# Mutational analysis of a nanobody designed against an SCP2 domain

The binder covers a largely hydrophobic, methionine-rich surface on an SCP2 domain-containing protein from a Chloroflexota bacterium. Two helical segments form most of this surface, with a short strand and connecting loops alongside.

Target: MASVADIFKALPSRFNAEKAGSFNASVLFDLSGDDGGQWHVVIANGQCDVGEGSIDNPTATIRMAASDYADMVSGKLNPMAAFMTGKVKVEGDLNTVMKFQQIFGM

Starting nanobody: QVQLQQSGGGLVQAGGSLRLSCAASGRTSSIVVQGWFRQAPGKEREFVGGIFRRGDFATYADSVRGRFTISRDDAKATVYLQMNSLKPEDTAVYYCATVLSSSGTLLLGGGPIWGQGTQVTVSS

Numbering is sequential along each chain and follows no antibody scheme. All structures and outcomes are computed, so every statement about binding is a prediction from a modelled interface, not a measurement.

At the start, binder Val33 and Val99 rest on target Phe83 and Met84, framework Phe37 and Phe47 cover the same helix, and CDR3 reaches the target strand at Val90 and Glu91. Each variant is made from, and compared with, the best design so far, called the working design.

## 1. G50E, V99P, L106V

Gly50 in CDR2 grazes target Met80. In CDR3, Val99 packs against target Phe83 and Met84, and Leu106 against Val90 and Leu94. The variant is predicted to bind far less strongly than the starting design, which is kept. No reliable complex emerges. A charge beside a methionine or a proline constraining CDR3 could each be responsible.

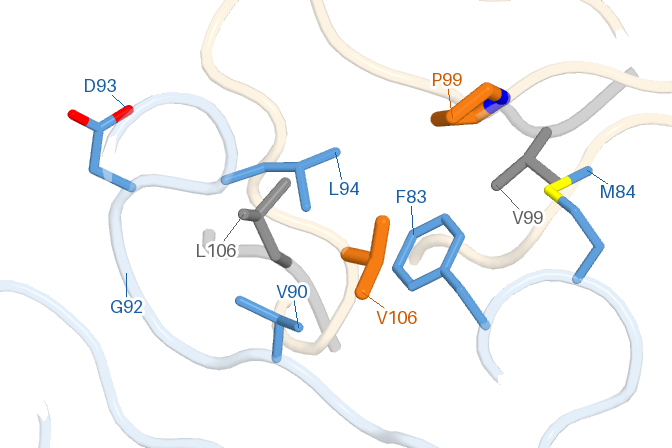
L106V and V99P near target Phe83, Met84, Val90 and Leu94, with old side chains gray, new ones orange and target residues blue. Dashes in these pictures mark polar contacts in a single prediction; the discussion ignores those that don't recur across predictions.

## 2. G35L, R54Y

Gly35 in CDR1 lies at the edge of target Met84, and Arg54 in CDR2 hydrogen-bonds to target Asn95. The pair leaves a much weaker predicted binder and is dropped. The model cannot place it confidently. Leucine may crowd the target helix, or tyrosine may fail to replace the arginine's bond.

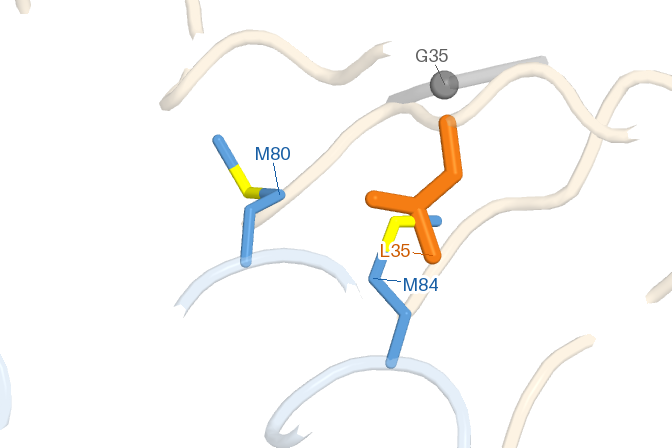
G35L near target Met80 and Met84, with the variant overlaid on the earlier pose.

## 3. Q34Y, G35N, T59S

Gln34 and Gly35 only brush target Met84, while Thr59 in CDR2 hydrogen-bonds to target Asn78 and rests on Met80. With these mutations, the binder is expected to fall far short of the working design, which stands. Its placement is uncertain. Serine retains a hydroxyl, so the added bulk in CDR1 is the likelier cause.

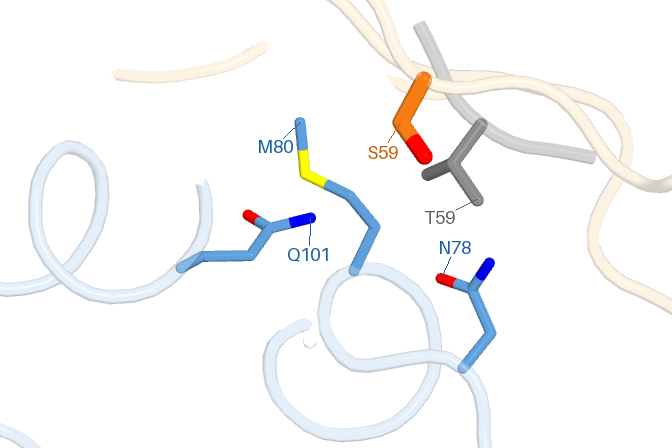
T59S with target Asn78, Met80 and Gln101.

## 4. F52M, L106N, L108Y

Phe52 in CDR2 packs against target Met80 and Met98. Leu106 contacts target Val90 and Leu94, and Leu108 contacts Phe83. The computed comparison favors this variant, and it becomes the working design.

Met52 keeps both methionine contacts and adds target Leu94, while binder Phe57 settles onto Met80. Asn106 lies against target Gly92, joined by a main-chain hydrogen bond. Tyr108 spans target Phe83, Val90 and Leu94, and its backbone bonds to that of Val90. A closer fit along the strand may help, but no single mutation can be credited.

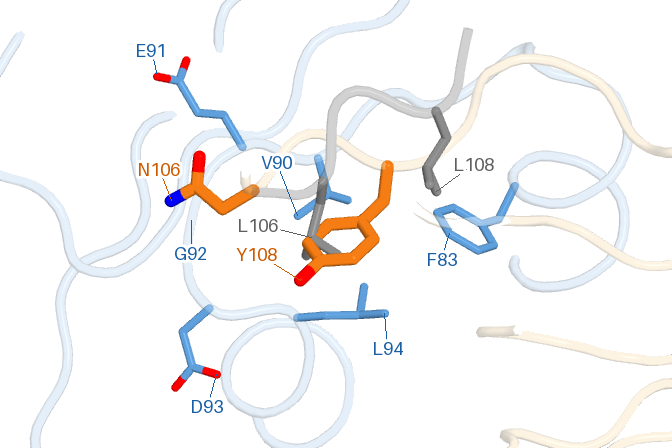
L108Y and L106N with target Phe83, Val90, Gly92 and Leu94.

## 5. I51Y, T59A, Y108N

Ile51 in CDR2 grazes target Met80, Thr59 bonds to Asn78 and touches Met80, and Tyr108 covers Phe83, Val90 and Leu94. According to the prediction, the variant holds the target about equally well, and it is not adopted.

Tyr51 stays peripheral, and Ala59 keeps only the Met80 contact. Asn108 still touches target Phe83 and hydrogen-bonds to the backbone of Phe83 and Val88. Binder Asn106 loses its bond to Gly92, but Leu107 shifts from target Glu91 to Leu94 and takes over the Val90 backbone bond. Gains appear to offset losses.

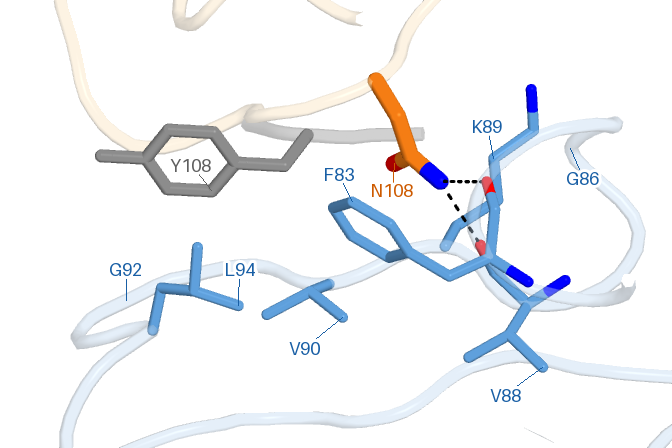
Y108N with target Phe83, Val88, Val90 and Leu94.

## 6. T59D, Y108P

Thr59 again starts against target Asn78 and Met80, and Tyr108 against Phe83, Val90 and Leu94. This variant seems, in the model, to bind about as strongly as the working design, which is retained.

Asp59 preserves the Asn78 hydrogen bond but leaves Met80. Pro108 merely skims target Gly86, and the binder's Gly92 bond and Glu91 contact disappear. The contacts do not explain the tolerance, but the tyrosine appears dispensable.

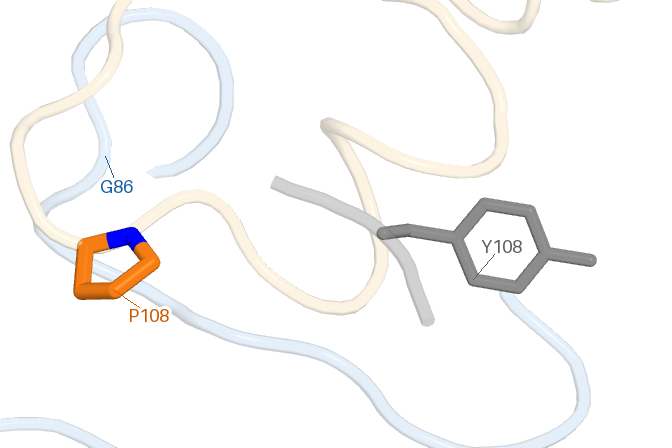
Y108P near target Gly86, with the previous binder overlaid on the new pose.

## 7. V33Y, Q34A, G35I

Val33 in CDR1 sits among target Met80, Phe83 and Met84, with Gln34 and Gly35 marginally touching Met84. These mutations leave the binder far weaker in the prediction and are discarded. No dependable pose is found. Tyrosine and isoleucine probably overfill the space facing the target helix.

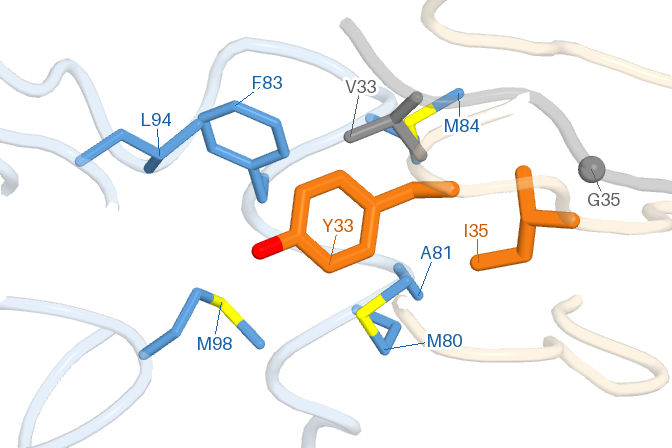
V33Y and G35I with target Met80, Phe83 and Met84.

## 8. G35H, T59V, G110S

Gly35 borders target Met84, Thr59 contacts Asn78 and Met80, and Gly110 in CDR3 brushes Lys89. A binder carrying all three mutations is expected to underperform the working design by a wide margin, so none is kept. The complex is not modelled with confidence. Valine cannot bond to Asn78, but alanine was tolerated without that bond, which points more toward the replaced glycines.

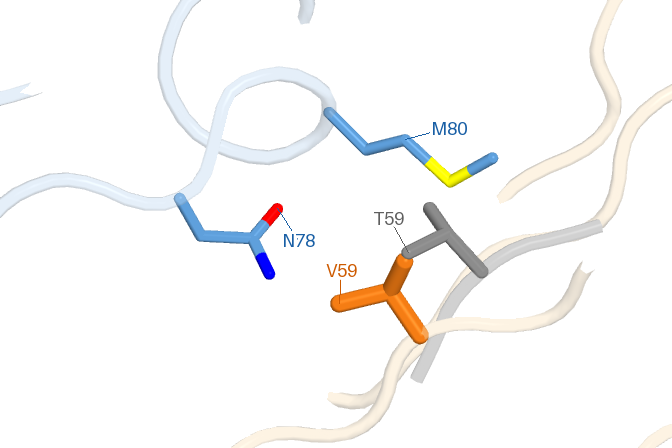
T59V with target Asn78 and Met80.

## 9. G35L, I51M, A97I

Gly35 and Ala97, at the base of CDR3, lightly touch target Met84, and Ile51 lightly touches Met80. The prediction places this variant far below the working design, which is unchanged. It yields no trustworthy pose. Two side chains grow beside the same methionine, so crowding is plausible even though both are hydrophobic.

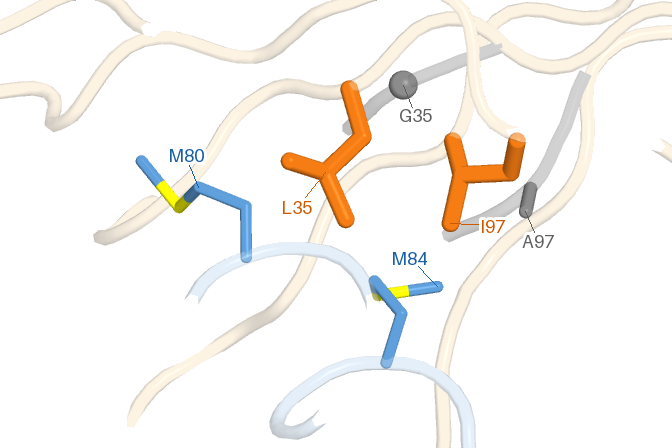
G35L and A97I with target Met80 and Met84.

## 10. L100I, L107I, G111D

In CDR3, Leu100 has no persistent target contact, Leu107 packs against target Glu91, and Gly111 grazes Met84. According to the prediction, these mutations make the binder better at holding the target, and all are carried forward.

The new side chains have much the same contacts as the old. However, the backbone of binder Gly109 now hydrogen-bonds to target Lys89, and that of Gly110 to the backbone of Phe83. The mutations may act indirectly by adjusting the loop's shape.

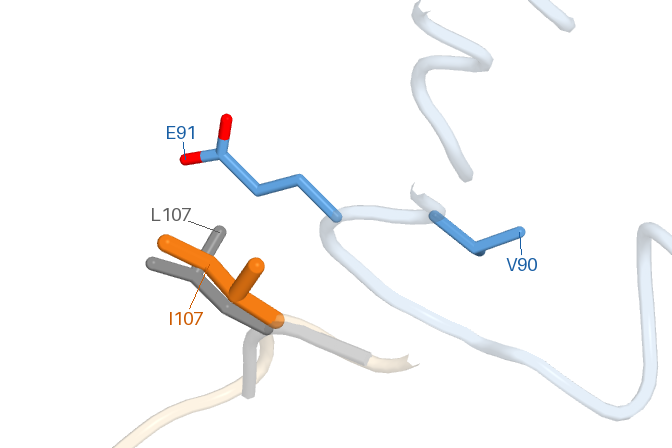
L107I with target Val90 and Glu91.

## 11. G50I, M52F

Gly50 skims target Met80, and Met52 rests on Met80 and Met98. Modelled binding is much weaker than for the working design, and the variant is set aside.

Ile50 packs against target Met80 and Met84, while Phe52 contacts Leu94 and Met98. Binder Val32 loses Phe83, Val33 loses Met80, and Thr59 loses its Asn78 bond. Since phenylalanine was compatible with the starting pose, the isoleucine is the likelier cause, perhaps wedging the surfaces apart.

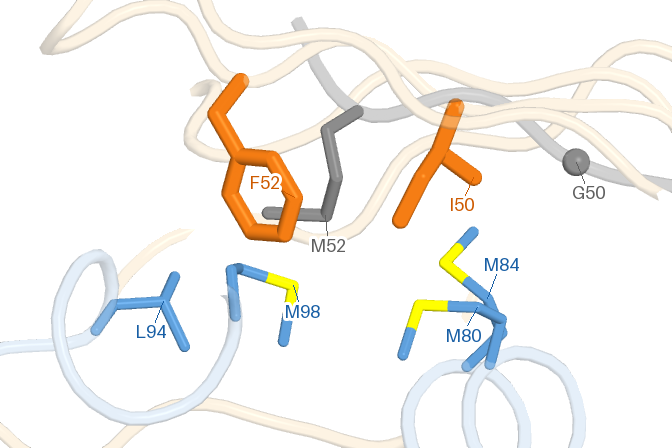
M52F and G50I with target Met80, Met84, Leu94 and Met98.

## 12. G35P, F57P

Gly35 barely reaches target Met84, and Phe57 in CDR2 lies on Met80. The two prolines leave a far weaker predicted binder and are not retained.

Pro35 presses against target Met80 and Met84, but Pro57 has no lasting contact. Binder Phe37 loses target Thr85, and Thr59 loses Met80. Filling position 35 may displace neighboring contacts, and either proline could distort the backbone.

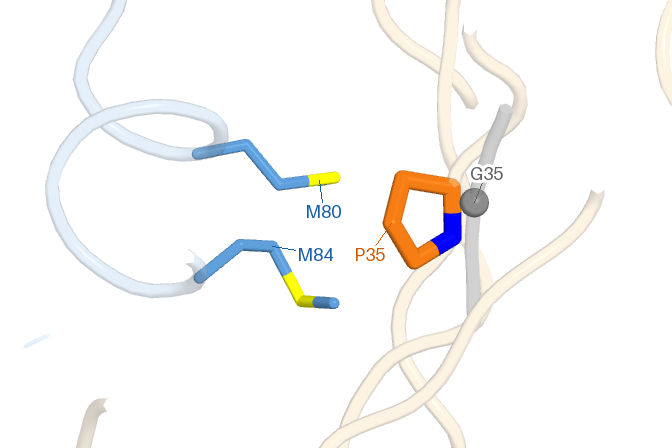
G35P with target Met80 and Met84.

## 13. V32I, S102R

Val32 in CDR1 packs against target Phe83, while Ser102 in CDR3 makes no stable contact. With this pair included, the binder is predicted to outbind the working design, and so replaces it.

Ile32 keeps Phe83 and also reaches target Leu94. Arg102 remains off the interface, and binder Gly109 loses its bond to Lys89. Slightly extended hydrophobic packing is the simplest explanation, although an indirect effect of the arginine cannot be excluded.

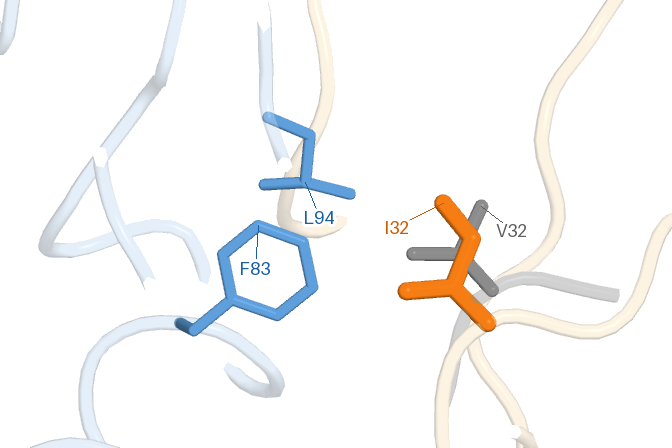
V32I with target Phe83 and Leu94.

## 14. I32E, P112R

Ile32 bridges target Phe83 and Leu94, and Pro112 in CDR3 brushes Met84. The computed comparison goes heavily against this variant, and the working design stands.

Glu32 barely reaches Leu94. Arg112 packs against target Met84 and Thr85, and binder Tyr108 gains Val90, but Gly110 loses its backbone bond to Phe83. Glutamate is a poor match for this nonpolar patch, and removing the proline may loosen CDR3.

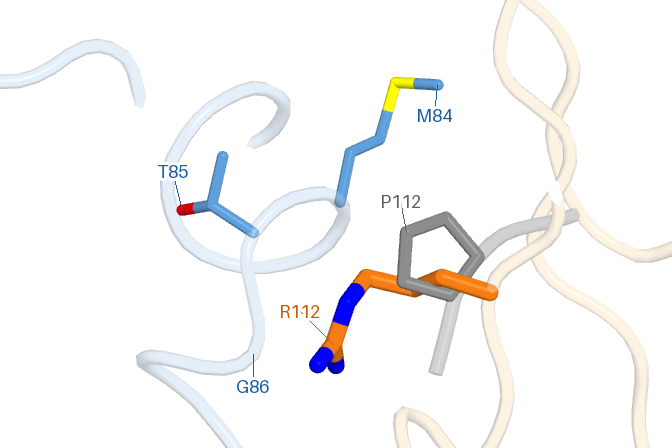
P112R with target Met84, Thr85 and Gly86.

## 15. T59L, G109S, P112Q

Thr59 contacts target Asn78 and Met80. Gly109 passes lightly over Phe83, Gly86, Val88 and Lys89, and Pro112 over Met84. The prediction is that the variant holds the target far less well, so it is dropped.

Leu59 trades the Asn78 bond for packing on target Pro79, Met80 and Gln101. Ser109 meets Lys89, and Gln112 packs against Met84 and Thr85, bonding to the Met84 backbone. Meanwhile, binder Ile32 loses Leu94, Met52 loses Met80, and Gly110 loses its Phe83 bond. The new contacts apparently come at the expense of the central fit.

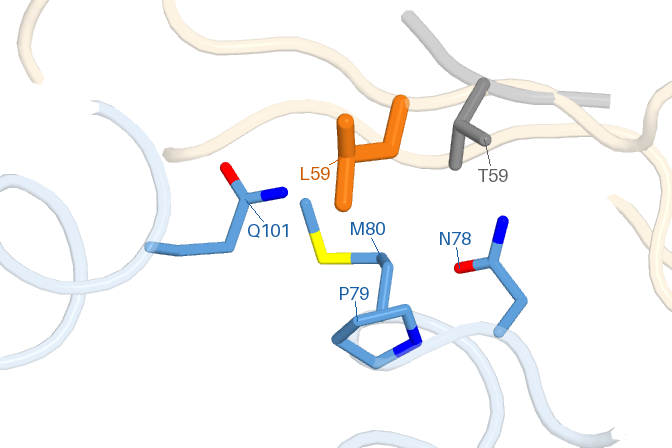
T59L with target Asn78, Pro79, Met80 and Gln101.

## 16. A97F, Y108L

Ala97 grazes target Met84. Tyr108 packs against Phe83 and Leu94 and shares a backbone bond with Val90. This variant appears in the model to bind much less strongly than the working design and is not kept.

Leu108 preserves the tyrosine's contacts, and Phe97 packs against Met84. Binder Ile32 loses Leu94, and Asn106 separates from Gly92. Given the earlier tolerance at position 108, the bulk of Phe97 is the more probable cause.

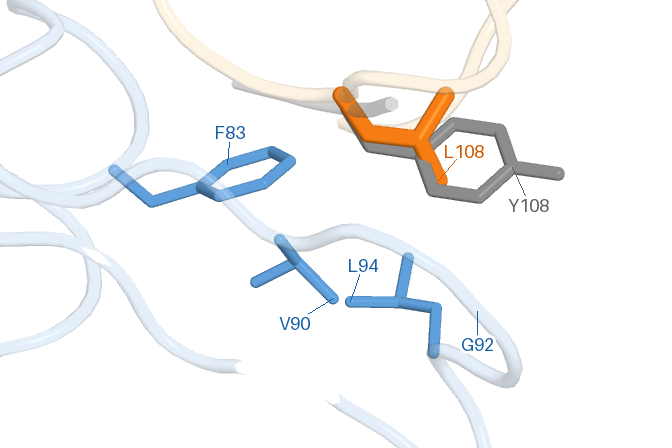
Y108L with target Phe83, Val90, Gly92 and Leu94.

## 17. G35P, I107F, G110R

Gly35 borders target Met84, Ile107 rests on Glu91, and Gly110 bonds to the Phe83 backbone. The mutations leave predicted binding much weaker and are discarded.

Phe107 forms a backbone bond with target Val90, but Arg110 makes no steady contact. Pro35 again meets Met80 and Met84, while binder Val33 loses Met84, Phe37 loses Thr85, and Met52 loses Met80. Crowding at position 35 and loss of the flexible Gly110 may both contribute.

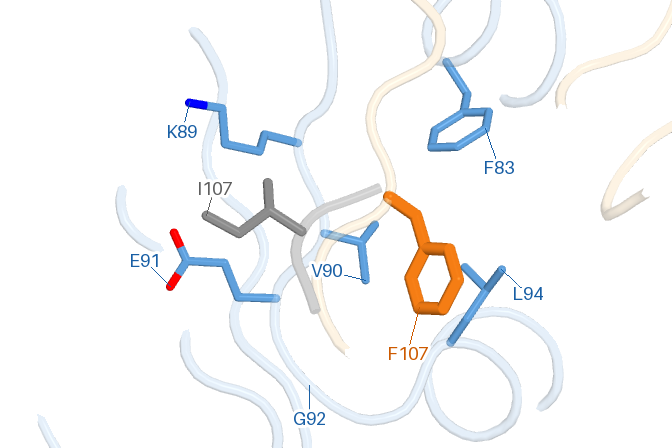
I107F with target Phe83, Val90, Glu91 and Leu94.

## 18. I107Q, G109Y

Ile107 packs against target Glu91, and Gly109 skims Phe83, Gly86, Val88 and Lys89. With these mutations, the binder is expected to underperform the working design, which is retained.

Gln107 keeps the Glu91 contact, Tyr109 rests on Lys89, and binder Tyr108 gains Val90. The contacts do not account for the decline, though glycine may permit a loop shape that tyrosine disfavors.

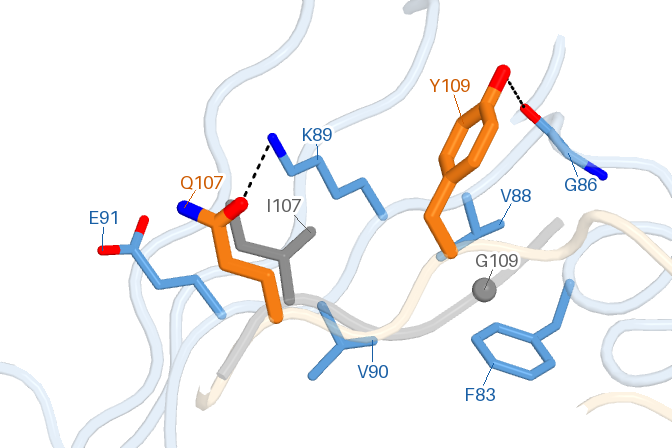
G109Y and I107Q with target Phe83, Lys89, Val90 and Glu91.

## Final design and requirements of the target

The best design is variant 13, which carries V32I, F52M, L100I, S102R, L106N, L107I, L108Y and G111D. It has a confidently modelled interface and is predicted to bind far better than the starting nanobody.

Final sequence: QVQLQQSGGGLVQAGGSLRLSCAASGRTSSIIVQGWFRQAPGKEREFVGGIMRRGDFATYADSVRGRFTISRDDAKATVYLQMNSLKPEDTAVYYCATVISRSGTNIYGGDPIWGQGTQVTVSS

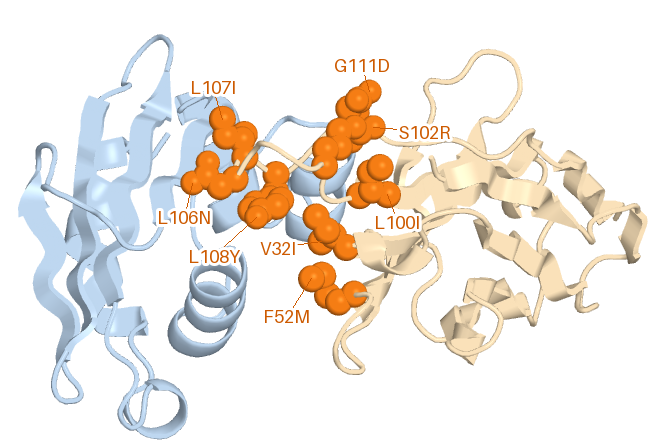
The final complex, with the target pale blue, the binder pale orange and side chains that differ from the start as orange spheres.

The predictions favor close hydrophobic coverage of target Met80, Phe83, Met84, Leu94 and Met98. The binder supplies compact aliphatic side chains at Ile32, Val33 and Val99, a flexible one at Met52, and aromatic rings at Phe37, Phe47 and Phe57. At the margin, CDR3 makes backbone hydrogen bonds from Asn106, Tyr108 and Gly110 to target Gly92, Val90 and Phe83, respectively. Position 108 tolerates varied side chains, and position 59, beside target Asn78, accepts threonine, alanine or aspartate.

The predictions also favor leaving room for the target helix. Every variant that enlarges binder Gly35, Gly50 or Ala97 fares far worse, even when it adds contacts. Charge at position 32 and replacement of Gly109, Gly110 or Pro112 also look best avoided. Because mutations always occur in combination, these preferences for individual positions remain inferences.